A binder for the putative restriction endonuclease domain-containing protein from Symmachiella faces a largely polar site. Strands and loops rich in aspartate and threonine lie beside a helix bearing a lysine, with only scattered hydrophobic side chains. Polar groups buried here give up water and need new partners in return.

Target sequence: MATTILITAEEYLLQAESDRPTELVKGVIYTMNPPGFRHGQICSRIAFLLQGFLEENPTGTVVCNDSGVITQRNPDTVRGADVAYYSYQTVPRGQAPEGYPPGPPDIVFEVLSPNDQVANIKQKTSEYLRVGVAVVCVVDDRQRSITTYRARDQTDVLDETDELTFPNEMPGFVVPVAKIFA

Starting binder, a 63-residue minibinder: MTFEEKLLILIKDYAEELEWMISNGGASEEKIEEVIQSMIQTVARHIERYIERQEEEEEEEER

The two are predicted to dock like this:
């Protein structure tokens, strides 16, 4: 039986690049399947719409490409968020950290892939909310819907006839959900 | 999608969360009850907003 050495989030950040995406879960590095074309297309649309708003309304920074979010310590878990938004209260303008930001993002988007397991999505959502992410958006291309999760009874299901808004996190941001799935 | 279809998706989402909590172990009866109450409140809020939209649309059509 091989002994598994648990890796910290800081050690994980310094790992050599892998040919495949990874996540750190309770101190163990797992390799993931590369995402498909549609997954990337949707992520790109989300990032574009957020960035377009932020250029006219600079309230924070959008990051993508599985930027790491620490969701647990001792042992450490780091999730690669598909798209995340950090307000300037968390990451001040012009002060991109070398390592992890000093706090969690305000908004996280997780875009479902065809083989994602419900239990894993529920686990990730719970982790994000627990560390203080204000809203988690689970984006389901098969349903053409976005489910938004907030603490304390504020789950909403949005379809292509609805608008996505973040009145507390990005006041004035309004986009038709249909644009995300276009 | 119809309001009914959207509401069913929402209810299914809560059912999946409850199943996950039970299967993942350690969920207390208190936490399970909290999720059930969250579902009731969220469903009620969606119904209230739907009724409000129907009333607004009727008022605009009557203009």

The binder's first helix runs past the target's Val157, Thr155 and Lys122, while its second faces the target's Asp153 and Asp156. All structures and outcomes here are computed predictions, not experimental measurements. Each step makes substitutions in the current lead, the best binder so far, and is compared with it.

## Step 1: Lys6Glu and Ser38Gly

According to the model, Lys6Glu with Ser38Gly likely diminishes binding greatly. In the lead, Lys6 on the first helix forms salt bridges with the target's Asp159 and Asp162, and Ser38 on the second hydrogen-bonds to its Asp153. The variant has no reliable placement. Repulsion between glutamate and the aspartates is plausible, but the two substitutions cannot be separated. Neither is kept.

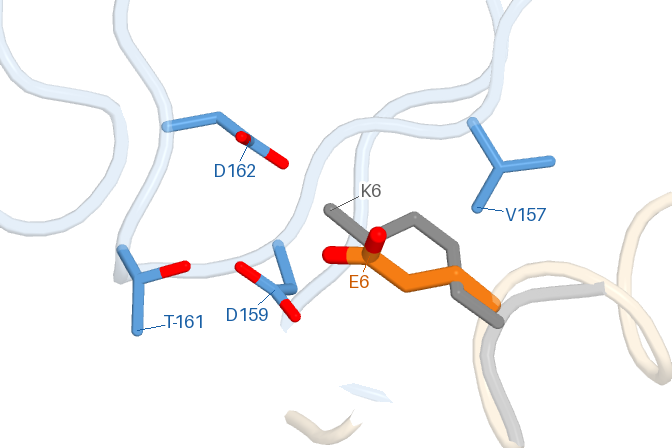
Lys6Glu, overlaid on the earlier pose near Val157, Asp159 and Asp162, with the old side chain gray, the new one orange and target residues blue. Here and below, any dashes link polar atoms that lie close in one sampled model; the discussion ignores those that don't recur across predictions.

## Step 2: His46Leu

The His46Leu variant shows a large loss in predicted affinity. His46, on the second helix, rests against the target's Asp156 and hydrogen-bonds to it. With leucine, no dependable complex emerges, perhaps because a hydrocarbon covers the carboxylate without offering a polar partner. Histidine stays.

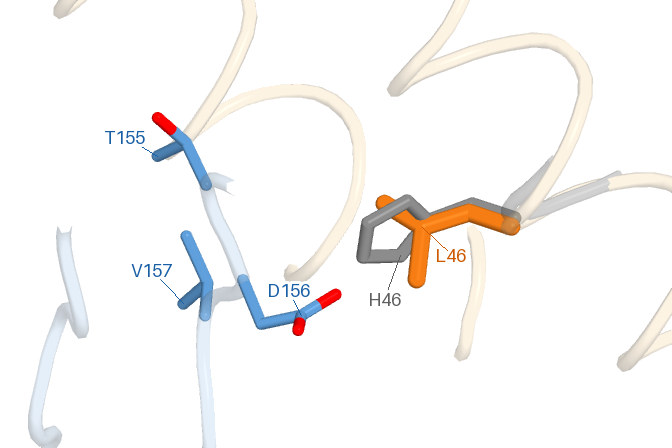
His46Leu, overlaid on the earlier pose beside the target's Thr155, Asp156 and Val157.

## Step 3: Thr42Asn and Glu59Gly

Evaluated together, Thr42Asn and Glu59Gly help predicted binding. On the second helix, Thr42 hydrogen-bonds to the backbone of the target's Asp153; asparagine instead lies against that residue and bonds to the backbone of Thr155. Position 59 makes no lasting contact either way. The binder's Glu17 and Val35 also engage the target's Arg152, while Tyr14 loses contacts with the target's Thr155. An amide suits exposed backbone, but neither substitution can be credited alone. Both enter the lead.

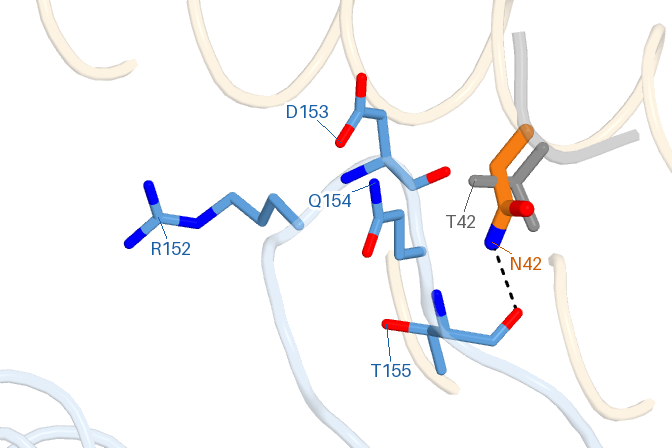
Thr42Asn beside the target's Asp153, Gln154 and Thr155.

## Step 4: Leu10Phe

Leu10Phe is predicted to weaken affinity severely. Leu10, on the first helix, nestles against the target's Thr155 and Val157, whereas the phenylalanine variant cannot be docked with confidence. A rigid ring may fit poorly against these short, branched side chains. Leucine is retained.

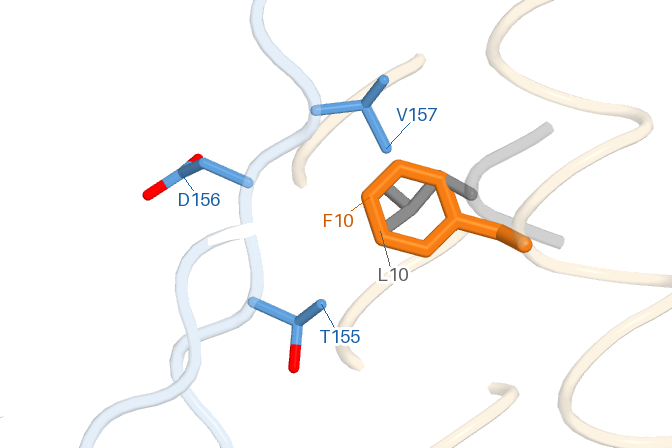
Leu10Phe beside the target's Thr155, Asp156 and Val157.

## Step 5: Glu17Asp

Relative to the current lead, Glu17Asp is likely detrimental to binding. Glu17, on the first helix, touches the target's Lys122 and Arg152 and forms a salt bridge with the latter. Aspartate, one methylene shorter, contacts and pairs with Lys122 alone. Reach seems to matter as well as charge, and glutamate stays.

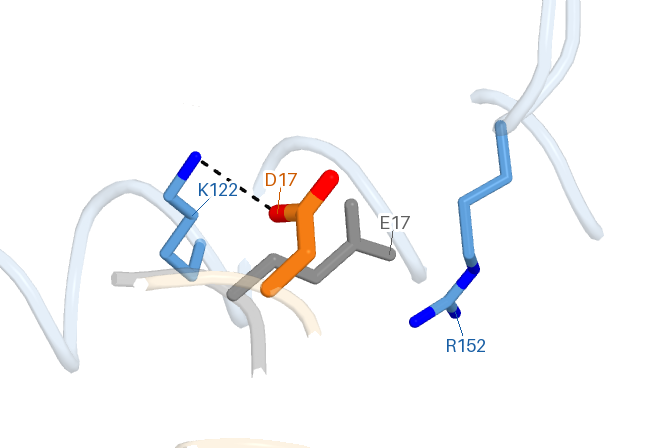
Glu17Asp with the target's Lys122 and Arg152.

## Step 6: Lys31Arg

The model indicates that Lys31Arg likely enhances binding. Lys31, on the second helix, has no persistent partner, but arginine forms a salt bridge with the target's Asp153, probably aided by its longer reach and forked guanidinium group. Among other shifts, the binder's Tyr14 now hydrogen-bonds to the target backbone at Asp153 and Thr155, and Glu17 loses its bridge to Arg152. Arg31 is carried forward.

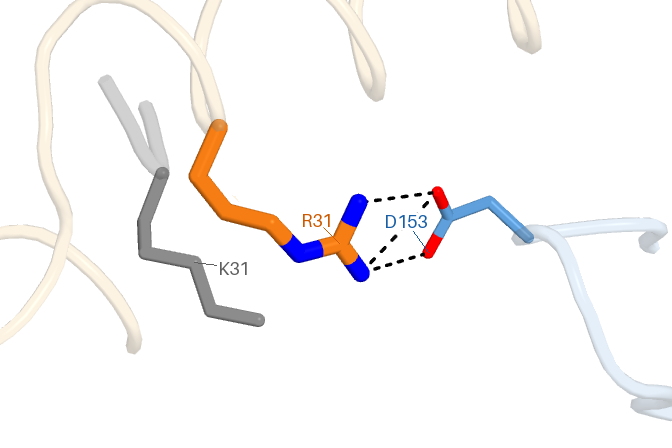
Lys31Arg with the target's Asp153.

## Step 7: Ile9Arg

Ile9Arg brings a large loss in computed affinity. Ile9, on the first helix, sits against the target's Gln143 and Val157; with arginine, the model finds no trustworthy arrangement. Even on an acidic surface, a long charged side chain seems a poor replacement for compact nonpolar packing. Isoleucine remains.

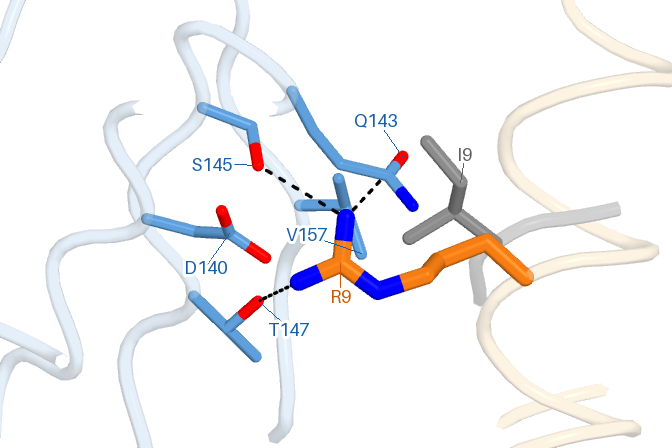
Ile9Arg near the target's Gln143, Thr147 and Val157.

## Step 8: Ser38Ala

On evaluation, Ser38Ala helps predicted binding. In the current lead, Ser38 touches the target's Asp153 and hydrogen-bonds to the backbone of Arg152. Alanine keeps only the packing, and the binder's Asn42 also loses a hydrogen bond to the Asp153 backbone. The contacts therefore do not explain the gain, though alanine's helical preference and lower cost of burial may contribute. Ala38 joins the lead.

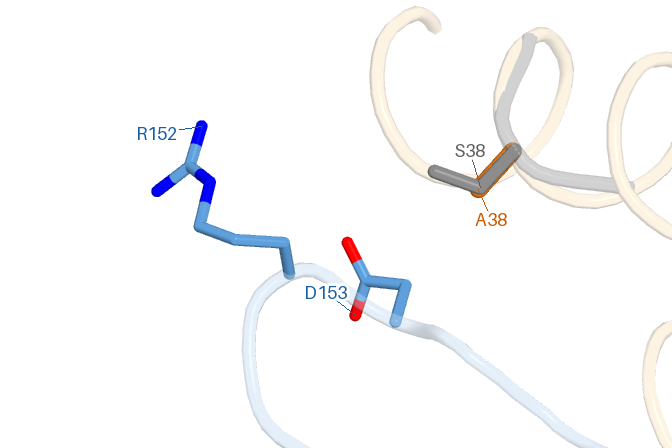
Ser38Ala beside the target's Arg152 and Asp153.

## Step 9: Ala38Leu

Ala38Leu is expected to weaken affinity sharply. Alanine's methyl group lies against the target's Asp153, and replacing it with leucine leaves the binder's position uncertain. The second helix probably passes too close to this loop to admit a bulky group. Alanine is kept.

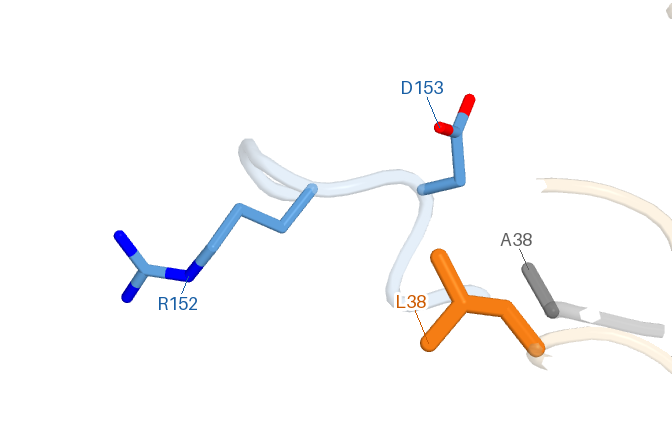
Ala38Leu beside the target's Arg152 and Asp153.

## Step 10: Lys6Arg

Compared with the current lead, Lys6Arg is likely detrimental to binding. Arginine preserves lysine's salt bridges to the target's Asp159 and Asp162 and adds hydrogen bonds to Thr161 and the Val157 backbone, though it no longer packs against Asp159. Farther along the helix, the binder's Glu17 loses a salt bridge it has by now formed with the target's Lys122. Local gains may come at the expense of the overall fit, and lysine stays.

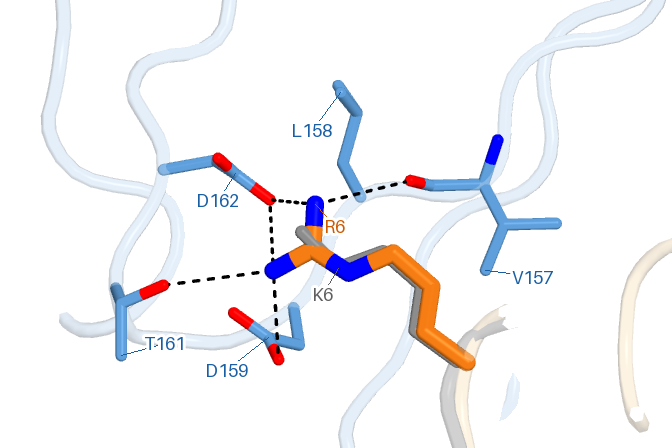
Lys6Arg with the target's Val157, Asp159, Thr161 and Asp162.

## Step 11: Leu10Met

From the model's prediction, Leu10Met likely diminishes binding greatly. Leucine touches both Thr155 and Val157 of the target, methionine only Val157. The binder's Tyr14 also loses a hydrogen bond to Thr155 and its Glu17 the bridge to Lys122, while His46 trades packing on the target's Asp156 for a hydrogen bond. Together with phenylalanine, this suggests that shape matters beyond hydrophobicity. Leucine remains.

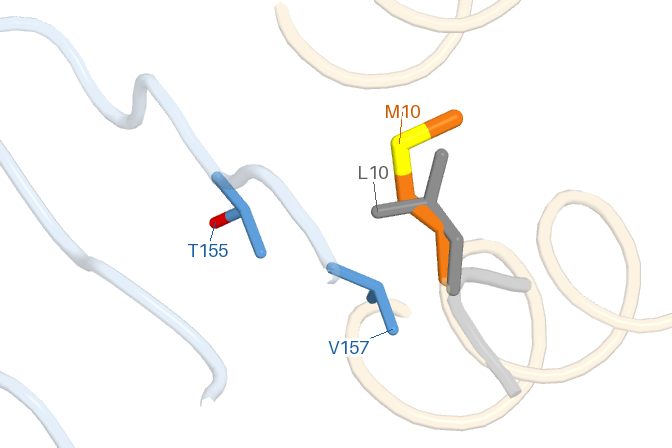
Leu10Met against the target's Thr155 and Val157.

## Step 12: Ile9Ala and Tyr14Glu

The variant combining Ile9Ala and Tyr14Glu shows a large predicted loss in affinity, and no credible complex is obtained. Alanine removes most of the side chain that meets the target's Gln143 and Val157. Glutamate replaces a first-helix tyrosine that lies against the target's Thr155 and hydrogen-bonds to it and to the Asp153 backbone. Either change could be responsible, and both are discarded.

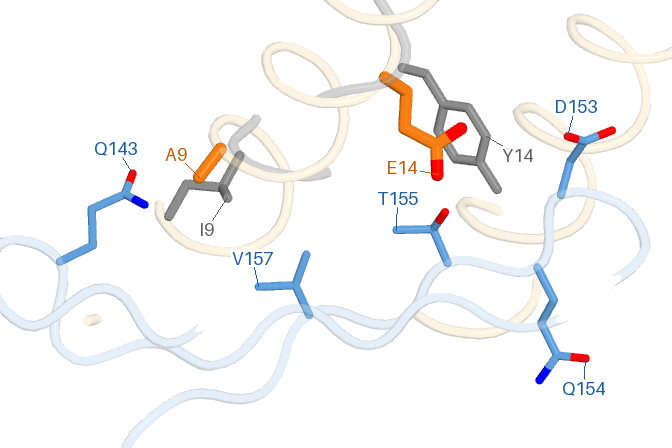
Tyr14Glu and Ile9Ala, overlaid on the earlier pose near the target's Gln143, Asp153, Thr155 and Val157.

## Step 13: Arg31Val

When modelled, Arg31Val hurts binding badly, leaving no reliable pose. Valine cannot reproduce arginine's salt bridge to the target's Asp153. Earlier leads docked without that bridge, however, so valine's weak helical preference may add to the cost. Arginine is retained.

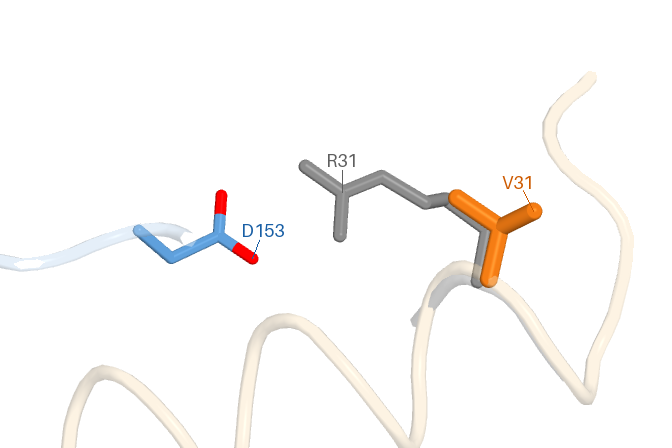
Arg31Val, overlaid on the earlier pose near the target's Asp153.

## Step 14: Trp20Phe

Trp20Phe leaves predicted affinity about as it is. Trp20, on the first helix, covers Ala119, Lys122, Gln123 and Ser126 of the target helix and hydrogen-bonds to the Ala119 backbone. Phenylalanine gives up that bond and the Ser126 contact but keeps the remaining packing, which appears to suffice. The lead keeps tryptophan.

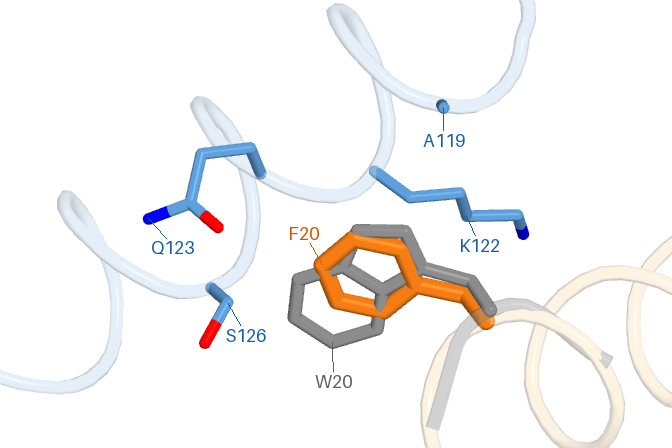
Trp20Phe against the target's Ala119, Lys122, Gln123 and Ser126.

## Step 15: Tyr14Glu and Ala38Gly

Tyr14Glu with Ala38Gly is likely about neutral for binding relative to the current lead. Glutamate keeps none of tyrosine's contacts, and glycine only grazes the target's Asp153. The binder's Asn42 may compensate, gaining packing on the target's Thr155 and hydrogen bonds to the Asp153 and Thr155 backbone. This tolerance points toward Ile9Ala in step 12 and Lys6Glu in step 1 as the damaging changes, although neither is tested alone. The lead is unchanged.

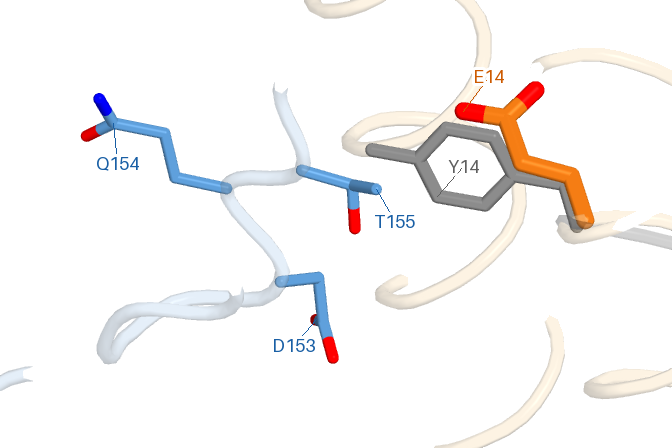
Tyr14Glu beside the target's Asp153, Gln154 and Thr155.

## Step 16: Met1Lys

The model suggests that Met1Lys diminishes binding greatly. Met1, in the N-terminal loop, rests on the target's Asp159. Lysine keeps that contact, adds a hydrogen bond there through its own backbone, and reaches the target's Gln143. Meanwhile, the binder's Lys6 and His46 both lose contacts with the target's Val157, so the new interactions may pull the binder away from that strand. Methionine stays.

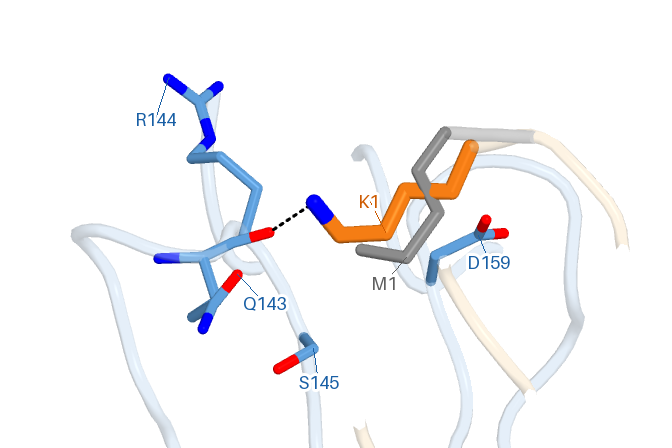
Met1Lys near the target's Gln143 and Asp159.

## What the target asks of a binder

The best design is the lead from step 8, carrying Lys31Arg, Ser38Ala, Thr42Asn and Glu59Gly. It is predicted to bind far better than the starting design, with a confidently modelled interface.

Final binder: MTFEEKLLILIKDYAEELEWMISNGGASEERIEEVIQAMIQNVARHIERYIERQEEEEGEEER

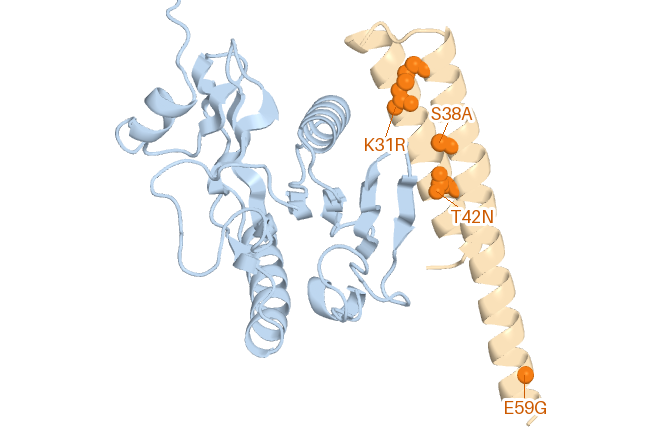
The final complex, with the target pale blue, the binder pale orange and side chains that differ from the start as orange spheres.

The predictions favor a closely fitted hydrophobic pair, Ile9 and Leu10, over the target's Val157, surrounded by complementary charges. On the binder, Lys6 meets the target's Asp159 and Asp162, Arg31 meets Asp153, and Asp13 and Glu17 meet Lys122. The binder's Arg45 and Arg49 pair with Asp156, and Arg53 with Asp162, although these arginines and Asp13 are never varied.

The model also prefers a small residue at position 38, alanine in particular, and histidine over leucine at 46, and it accommodates asparagine at 42. Position 20 accepts either aromatic ring tried, and Tyr14 appears replaceable in at least one context.

The predictions argue against reshaping Ile9 or Leu10, adding bulk at 38, shortening Glu17, or placing nonpolar residues at 31 and 46. They also disfavor lysine at position 1 and arginine at 6, where extra local contacts accompany losses elsewhere in the interface.